Scientist: The target is a DUF4926 domain-containing protein from Cyanobacteriota, possibly just one domain of it. The binder is an antibody Fv, numbered sequentially along each chain.

Target: MIKPELFDLVELLINLPEAKQFVGSQGTIVECFDNGKYEVEFSNEEGETIALCTLSEKEFIVVWQAKTKTWLSVSERL

Starting design: VH: EVQLEQSGAELMKPGASVKISCKATGYSFSNYYIEWIKQRPGHSLEWIGEILISKGLAYYNEKVKGKVTFTADASSNTAYMQLSSLTSEDSAVYYCARDTRVFDYWGQGTTLTVSS VL: DIELTQSPATLSVTPGDSVSLSCRASQSVQSFLHWYQQKSHESPRLLIKYASTLMSGIPSRFSGSGSGTDFTLSINSVETEDFGVYFCQQDNSTPYTFGGGTKLDIK

Predicted structure:
Amino acid sequence: MIKPELFDLVELLINLPEAKQFVGSQGTIVECFDNGKYEVEFSNEEGETIALCTLSEKEFIVVWQAKTKTWLSVSERL
Amino acid sequence: EVQLEQSGAELMKPGASVKISCKATGYSFSNYYIEWIKQRPGHSLEWIGEILISKGLAYYNEKVKGKVTFTADASSNTAYMQLSSLTSEDSAVYYCARDTRVFDYWGQGTTLTVSS
Amino acid sequence: DIELTQSPATLSVTPGDSVSLSCRASQSVQSFLHWYQQKSHESPRLLIKYASTLMSGIPSRFSGSGSGTDFTLSINSVETEDFGVYFCQQDNSTPYTFGGGTKLDIK
């Protein structure tokens, strides 16, 4: 598993109906907390924030690493 | 509306194995973690672990390592918990609950009695 | 493991009394602390999430406060339907843990 870091792009593994975000939705990590939770921002096509969700590592996978500017392969994401 | 229906009470002998089911009805059941929780009579609740039905991702409390196995059948919206090598300490009510970052819906509980 | 200590173990009150139930964590759980009610022979019911957010359908006489290690569940003017056991639970980190419970009894 890739350790999530600030500004990484992540993809949901669960539904979050209260935030109108569903499995496959992608967001950006905007804060990393000390307890292994992450604040994830979901945006519309104009870049406007449509949801901010506090998620644990088990609830998403990293799909793009900000520090390396690389997309992760399927095997690296799971 | 979300409902979690668990299988019925079990009376088992020490050393046996048992499989408890938790069937969900409602939308998008497979895209949530299902939590399993143990409650012995007169005791607090103990978290056993969780499974994401759609991916088969299971996480266990280390205290139950080797005792418990989670499985799921996404086509029937059913999660399963198998307990092996039963002892009297496994006698409890077992709950399943839906995790939406909180445990918002709980099954009715399954009573397991292990007696010699 | 994060240990949650609830006090008192039992609280005997008359309907109409106001009460406060304590939950103390062995280390900070920030605001990842939730409260449940369990009546006899029933499954738990979620009352309050994230220390202070009242769940839909829960009467406004229930409230929660605290952060870090010290948390309080308050019931203003207890009603007869409120008797039962109250548990706190943390999901700051795994394993998720519950407090030992506070039994709210009629006096």

Where does it sit?

Colleague: The heavy chain lies along the target's stretch from I14 to P17 and reaches K58, while the light chain meets E18, N35, K37 and T54. All structures and binding outcomes here are computed, and none is measured.

Scientist: How do heavy-chain Y32→D and Y33→D together look for binding?

Colleague: Poor; predicted binding deteriorates. In CDR-H1, Y32 rests against target N15 and P17, while Y33 contacts I14 and K58 and hydrogen-bonds to the K58 backbone. The variant has no reliable pose. Small, charged aspartates probably cannot replace those rings.

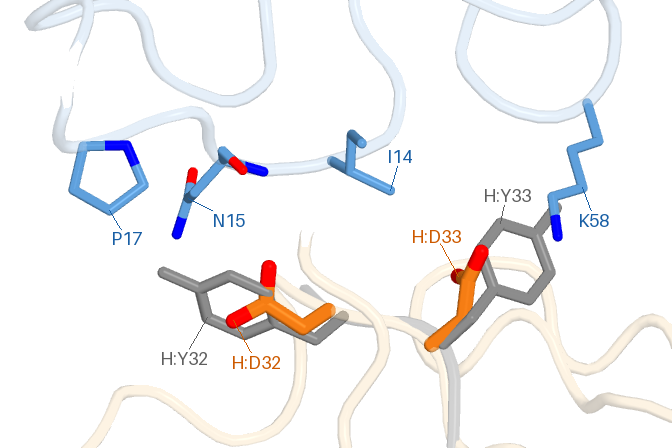
Heavy-chain Y32→D and Y33→D overlaid on the earlier pose near target I14, N15, P17 and K58, with old side chains gray, new ones orange and target residues blue. Only one of the repeated predictions is pictured each time, with dashes for its possible hydrogen bonds; the text goes by what most predictions agree on, which may be fewer bonds.

Scientist: How does heavy-chain I53→P compare with the working design?

Colleague: It outperforms it in predicted affinity and becomes the working design. Neither residue makes steady target contact, so contacts don't explain this. Proline may stiffen CDR-H2 in a useful shape.

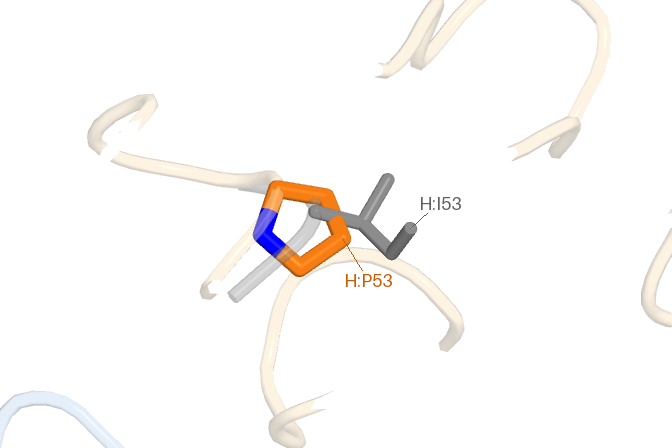
Heavy-chain I53→P, with no target residue close enough to draw.

Scientist: Is light-chain S93→R likely to hurt?

Colleague: Yes, it is predicted to hurt badly. This CDR-L3 serine has no lasting target contact, yet with arginine no dependable pose emerges. A bulky cation may disturb the loop, but the cause is unclear.

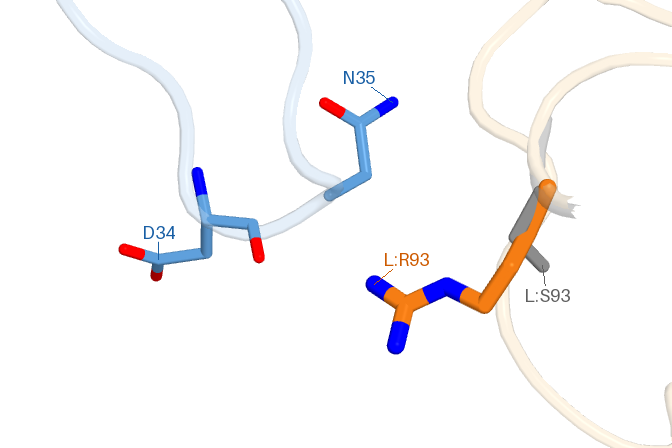
Light-chain S93→R overlaid on the earlier pose near target D34 and N35.

Scientist: Do heavy-chain L57→V and R101→N damage binding?

Colleague: They do; modelled binding suffers severely. L57 only grazes target L13, but R101 in CDR-H3 lies against L16, hydrogen-bonds to the T54 backbone and forms a salt bridge with E59. The variant's placement is uncertain. Asparagine may be too short to span those partners, though valine could contribute.

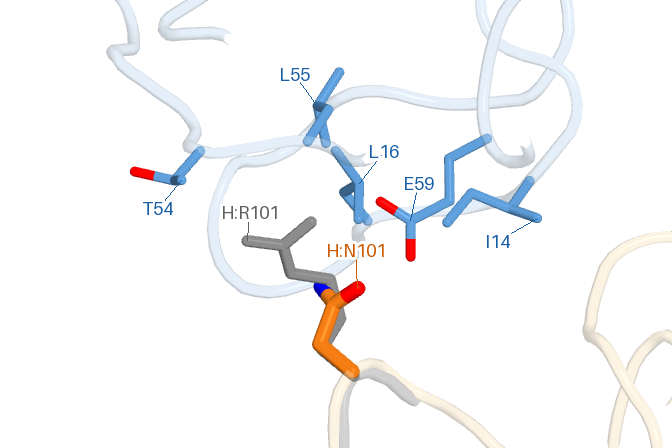
Heavy-chain R101→N overlaid on the earlier pose near target I14, L16, T54, L55 and E59.

Scientist: What about heavy-chain S28→T with light-chain N92→D?

Colleague: Predicted binding falls sharply, with no trustworthy pose. S28 merely brushes target N15, whereas N92 nestles against N35 and hydrogen-bonds to it. Aspartate adds charge and loses the amide's hydrogen-bond donor, which may matter, but the swaps aren't separated.

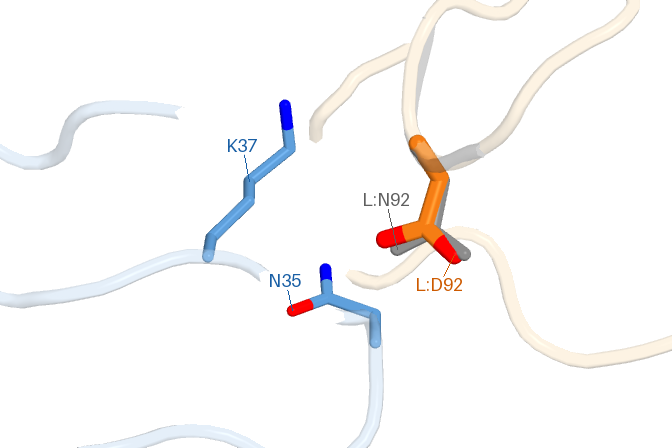
Light-chain N92→D overlaid on the earlier pose near target N35 and K37.

Scientist: How do heavy-chain K55→Y and R101→Q compare with the working design?

Colleague: They far outperform it in the predictions, and both carry forward. Tyrosine in CDR-H2 contacts target L13, as lysine does. Glutamine keeps the L16 contact and the T54 backbone bond, and exchanges the E59 salt bridge for a hydrogen bond. Longer than asparagine, it seems to have enough reach without needing a charge. Either swap could drive the gain.

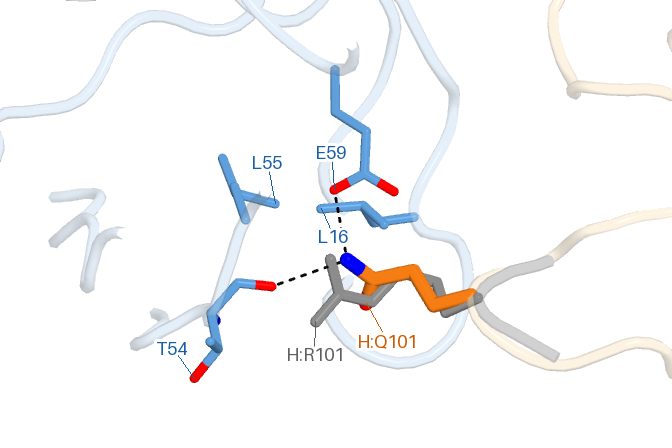
Heavy-chain R101→Q beside target L16, T54, L55 and E59.

Scientist: Would heavy-chain Y32→I hurt the interaction?

Colleague: Yes, the expected loss is large. Isoleucine loses target P17 and scarcely reaches N15. Neighbouring heavy-chain N31 also shifts, giving up its packing against N15 for I14 and a hydrogen bond to the L13 backbone. Hydrophobicity alone seems insufficient; a flat ring probably fits against proline better.

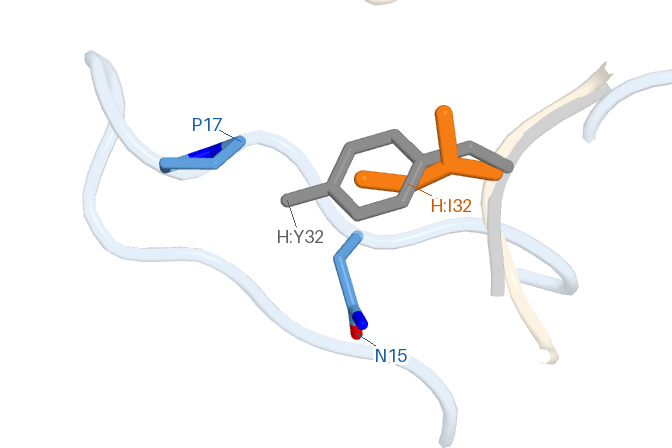
Heavy-chain Y32→I beside target N15 and P17.

Scientist: Does light-chain T94→D damage binding?

Colleague: It doesn't; predicted binding improves, and the swap joins the working design. Threonine has no steady contact, while aspartate forms a salt bridge from CDR-L3 to target K58. That lysine already pairs with heavy-chain E50 and apparently welcomes a second acid.

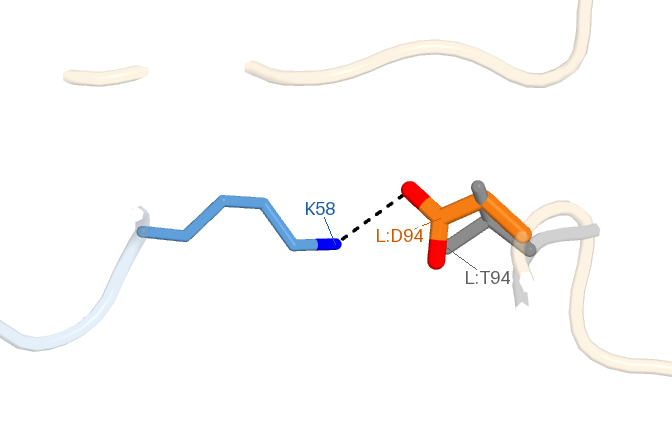
Light-chain T94→D beside target K58.

Scientist: How do heavy-chain N31→L and Y33→M look?

Colleague: Very poor; computed binding drops steeply. Leucine keeps the backbone hydrogen bond to target N15 and the packing with N15 and V23. Methionine still touches K58 but loses its backbone bond and I14, and heavy-chain L52 loses I14 too. That points toward the missing tyrosine, without clearing leucine.

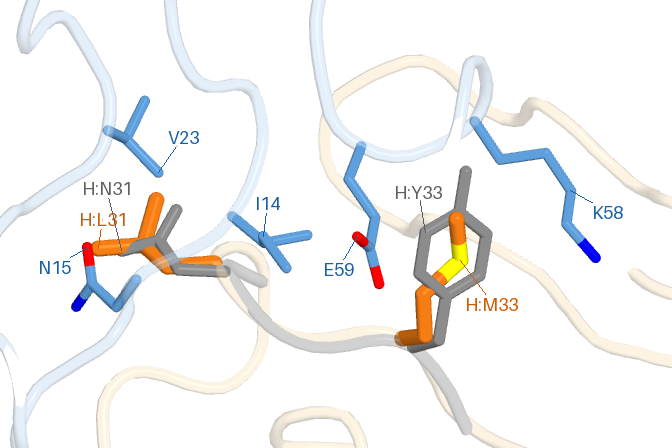
Heavy-chain N31→L and Y33→M beside target I14, N15, V23, K58 and E59.

Scientist: How does heavy-chain Y55→F compare?

Colleague: It matches the working design closely in predicted affinity, so tyrosine stays. Tyrosine here touches target L13 and L78, and phenylalanine only L13. The hydroxyl and the L78 contact appear dispensable.

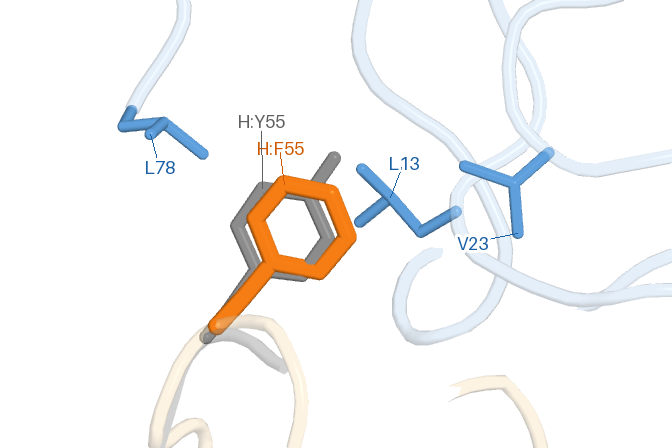
Heavy-chain Y55→F beside target L13, V23 and L78.

Scientist: Is heavy-chain Y55→W likely to hurt?

Colleague: No, the modelled interaction stays about the same, and we keep tyrosine. The larger ring retains target L13 and L78 and adds I61, but the extra hydrophobic contact brings no clear benefit.

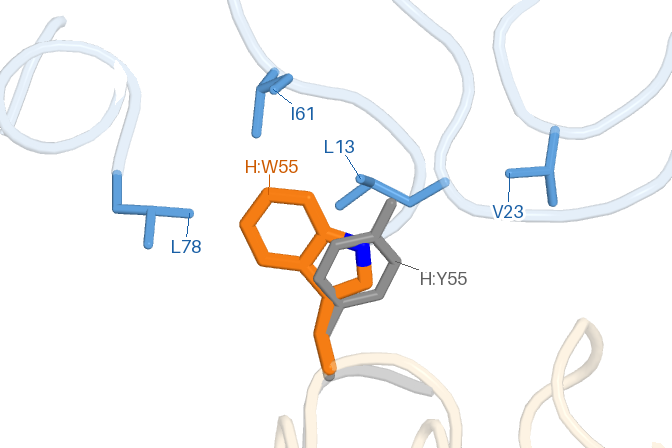
Heavy-chain Y55→W beside target L13, V23, I61 and L78.

Scientist: Does heavy-chain N31→D damage binding?

Colleague: It doesn't; predicted binding is stable, and asparagine remains. Aspartate preserves the packing with target N15 and V23. The hydrogen bond to N15 joins two backbones, which probably explains why the side-chain amide isn't needed.

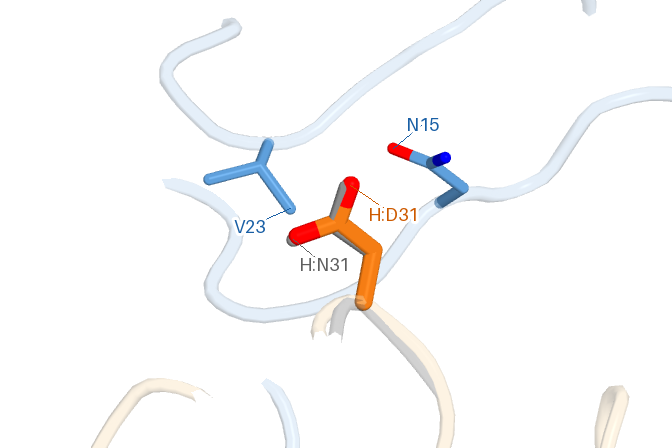
Heavy-chain N31→D beside target N15 and V23.

Scientist: How does heavy-chain L52→V look?

Colleague: Poor; binding is predicted to weaken. Leucine in CDR-H2 sits against target L13 and I14, which valine only skims, and heavy-chain Y55 loses L78. Valine seems too short to cover this hydrophobic patch.

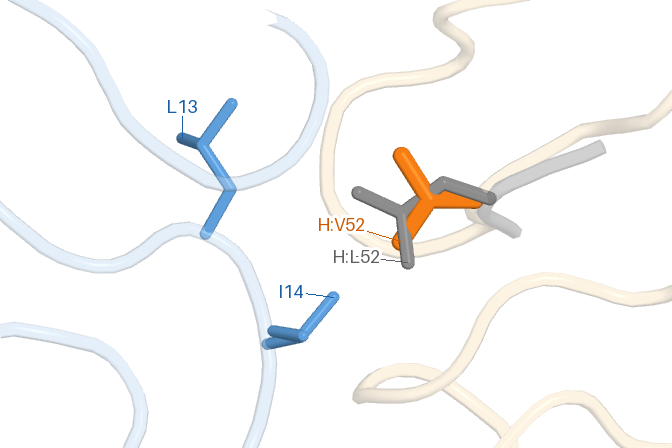
Heavy-chain L52→V beside target L13 and I14.

Scientist: How do heavy-chain I34→M and Y55→R compare with the working design?

Colleague: They roughly match it in the predictions and aren't adopted. Position 34 makes no steady target contact either way. Arginine loses L78 but keeps L13, presumably through its hydrocarbon stem. Unless methionine compensates, position 55 needs no aromatic ring.

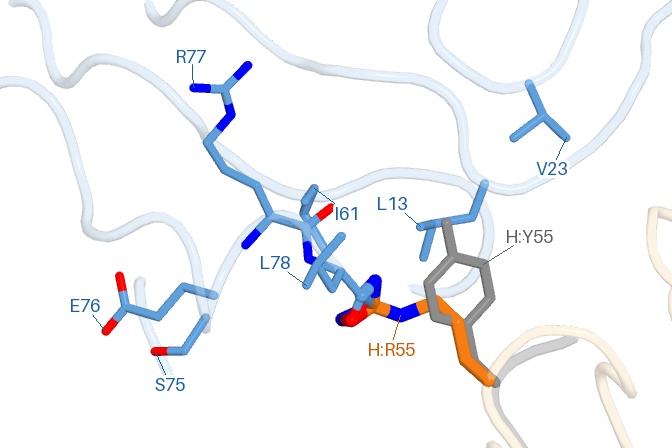
Heavy-chain Y55→R beside target L13, V23, I61 and S75 to L78.

Scientist: Would heavy-chain Y33→M with light-chain F32→P hurt?

Colleague: Yes, predicted binding declines. Methionine again loses target I14 and the K58 backbone bond, and heavy-chain L52 again loses I14. In CDR-L1, proline gives up phenylalanine's packing against K37 and T54. Either missing ring could be responsible.

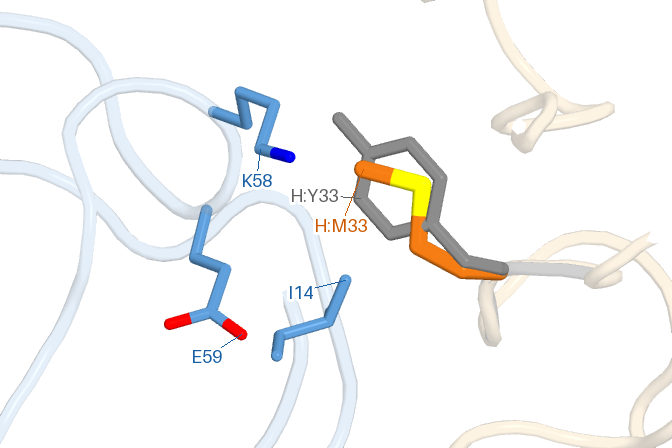
Heavy-chain Y33→M beside target I14, K58 and E59.

Scientist: Do heavy-chain Y59→F and light-chain Y96→N damage binding?

Colleague: They don't; computed binding holds level, and the working design stands. Phenylalanine keeps the packing against target K58, while asparagine loses Y96's hydrogen bond to it. With two acids already engaging that lysine, the bond may be redundant.

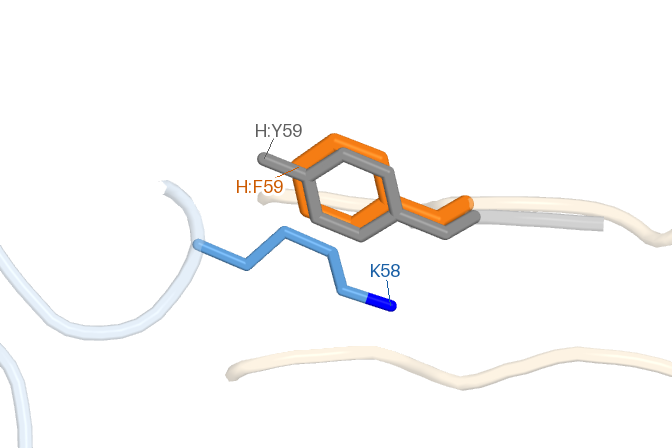
Heavy-chain Y59→F beside target K58.

Scientist: Which design is best overall?

Colleague: The one carrying heavy-chain I53→P, K55→Y and R101→Q with light-chain T94→D. It is predicted to bind far better than the start, with a confidently modelled interface.

Its sequence: VH: EVQLEQSGAELMKPGASVKISCKATGYSFSNYYIEWIKQRPGHSLEWIGEILPSYGLAYYNEKVKGKVTFTADASSNTAYMQLSSLTSEDSAVYYCARDTQVFDYWGQGTTLTVSS VL: DIELTQSPATLSVTPGDSVSLSCRASQSVQSFLHWYQQKSHESPRLLIKYASTLMSGIPSRFSGSGSGTDFTLSINSVETEDFGVYFCQQDNSDPYTFGGGTKLDIK

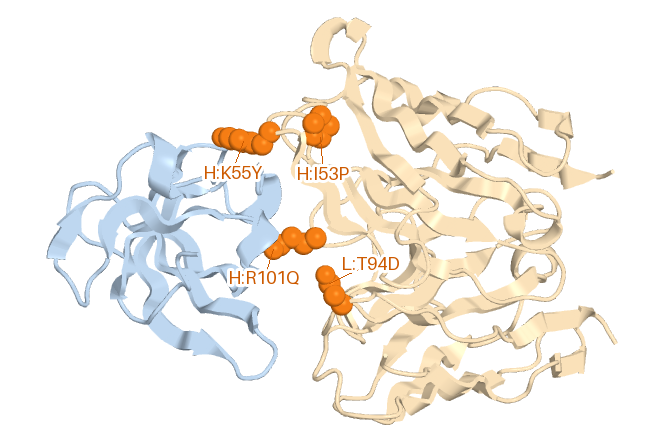
The final complex, with the target pale blue, the binder pale orange and side chains that differ from the start as orange spheres.

Scientist: So what does this target want from a binder?

Colleague: The predictions favor acids around target K58, at heavy-chain 50 and light-chain 94. On the heavy chain they favor tyrosine at 32 against P17, tyrosine at 33 between I14 and K58, and leucine at 52 over L13 and I14. Proline at 53 helps without steady contact, and glutamine at 101, gained alongside Y55, spans L16, T54 and E59. Position 55 accepts several large side chains, and 31 accepts aspartate.

Avoid isoleucine at heavy-chain 32, valine at heavy-chain 52 and arginine at light-chain 93. Be wary of replacing heavy-chain Y33, shortening heavy-chain 101 to asparagine, or losing light-chain F32 or N92, although those warnings rest on paired swaps.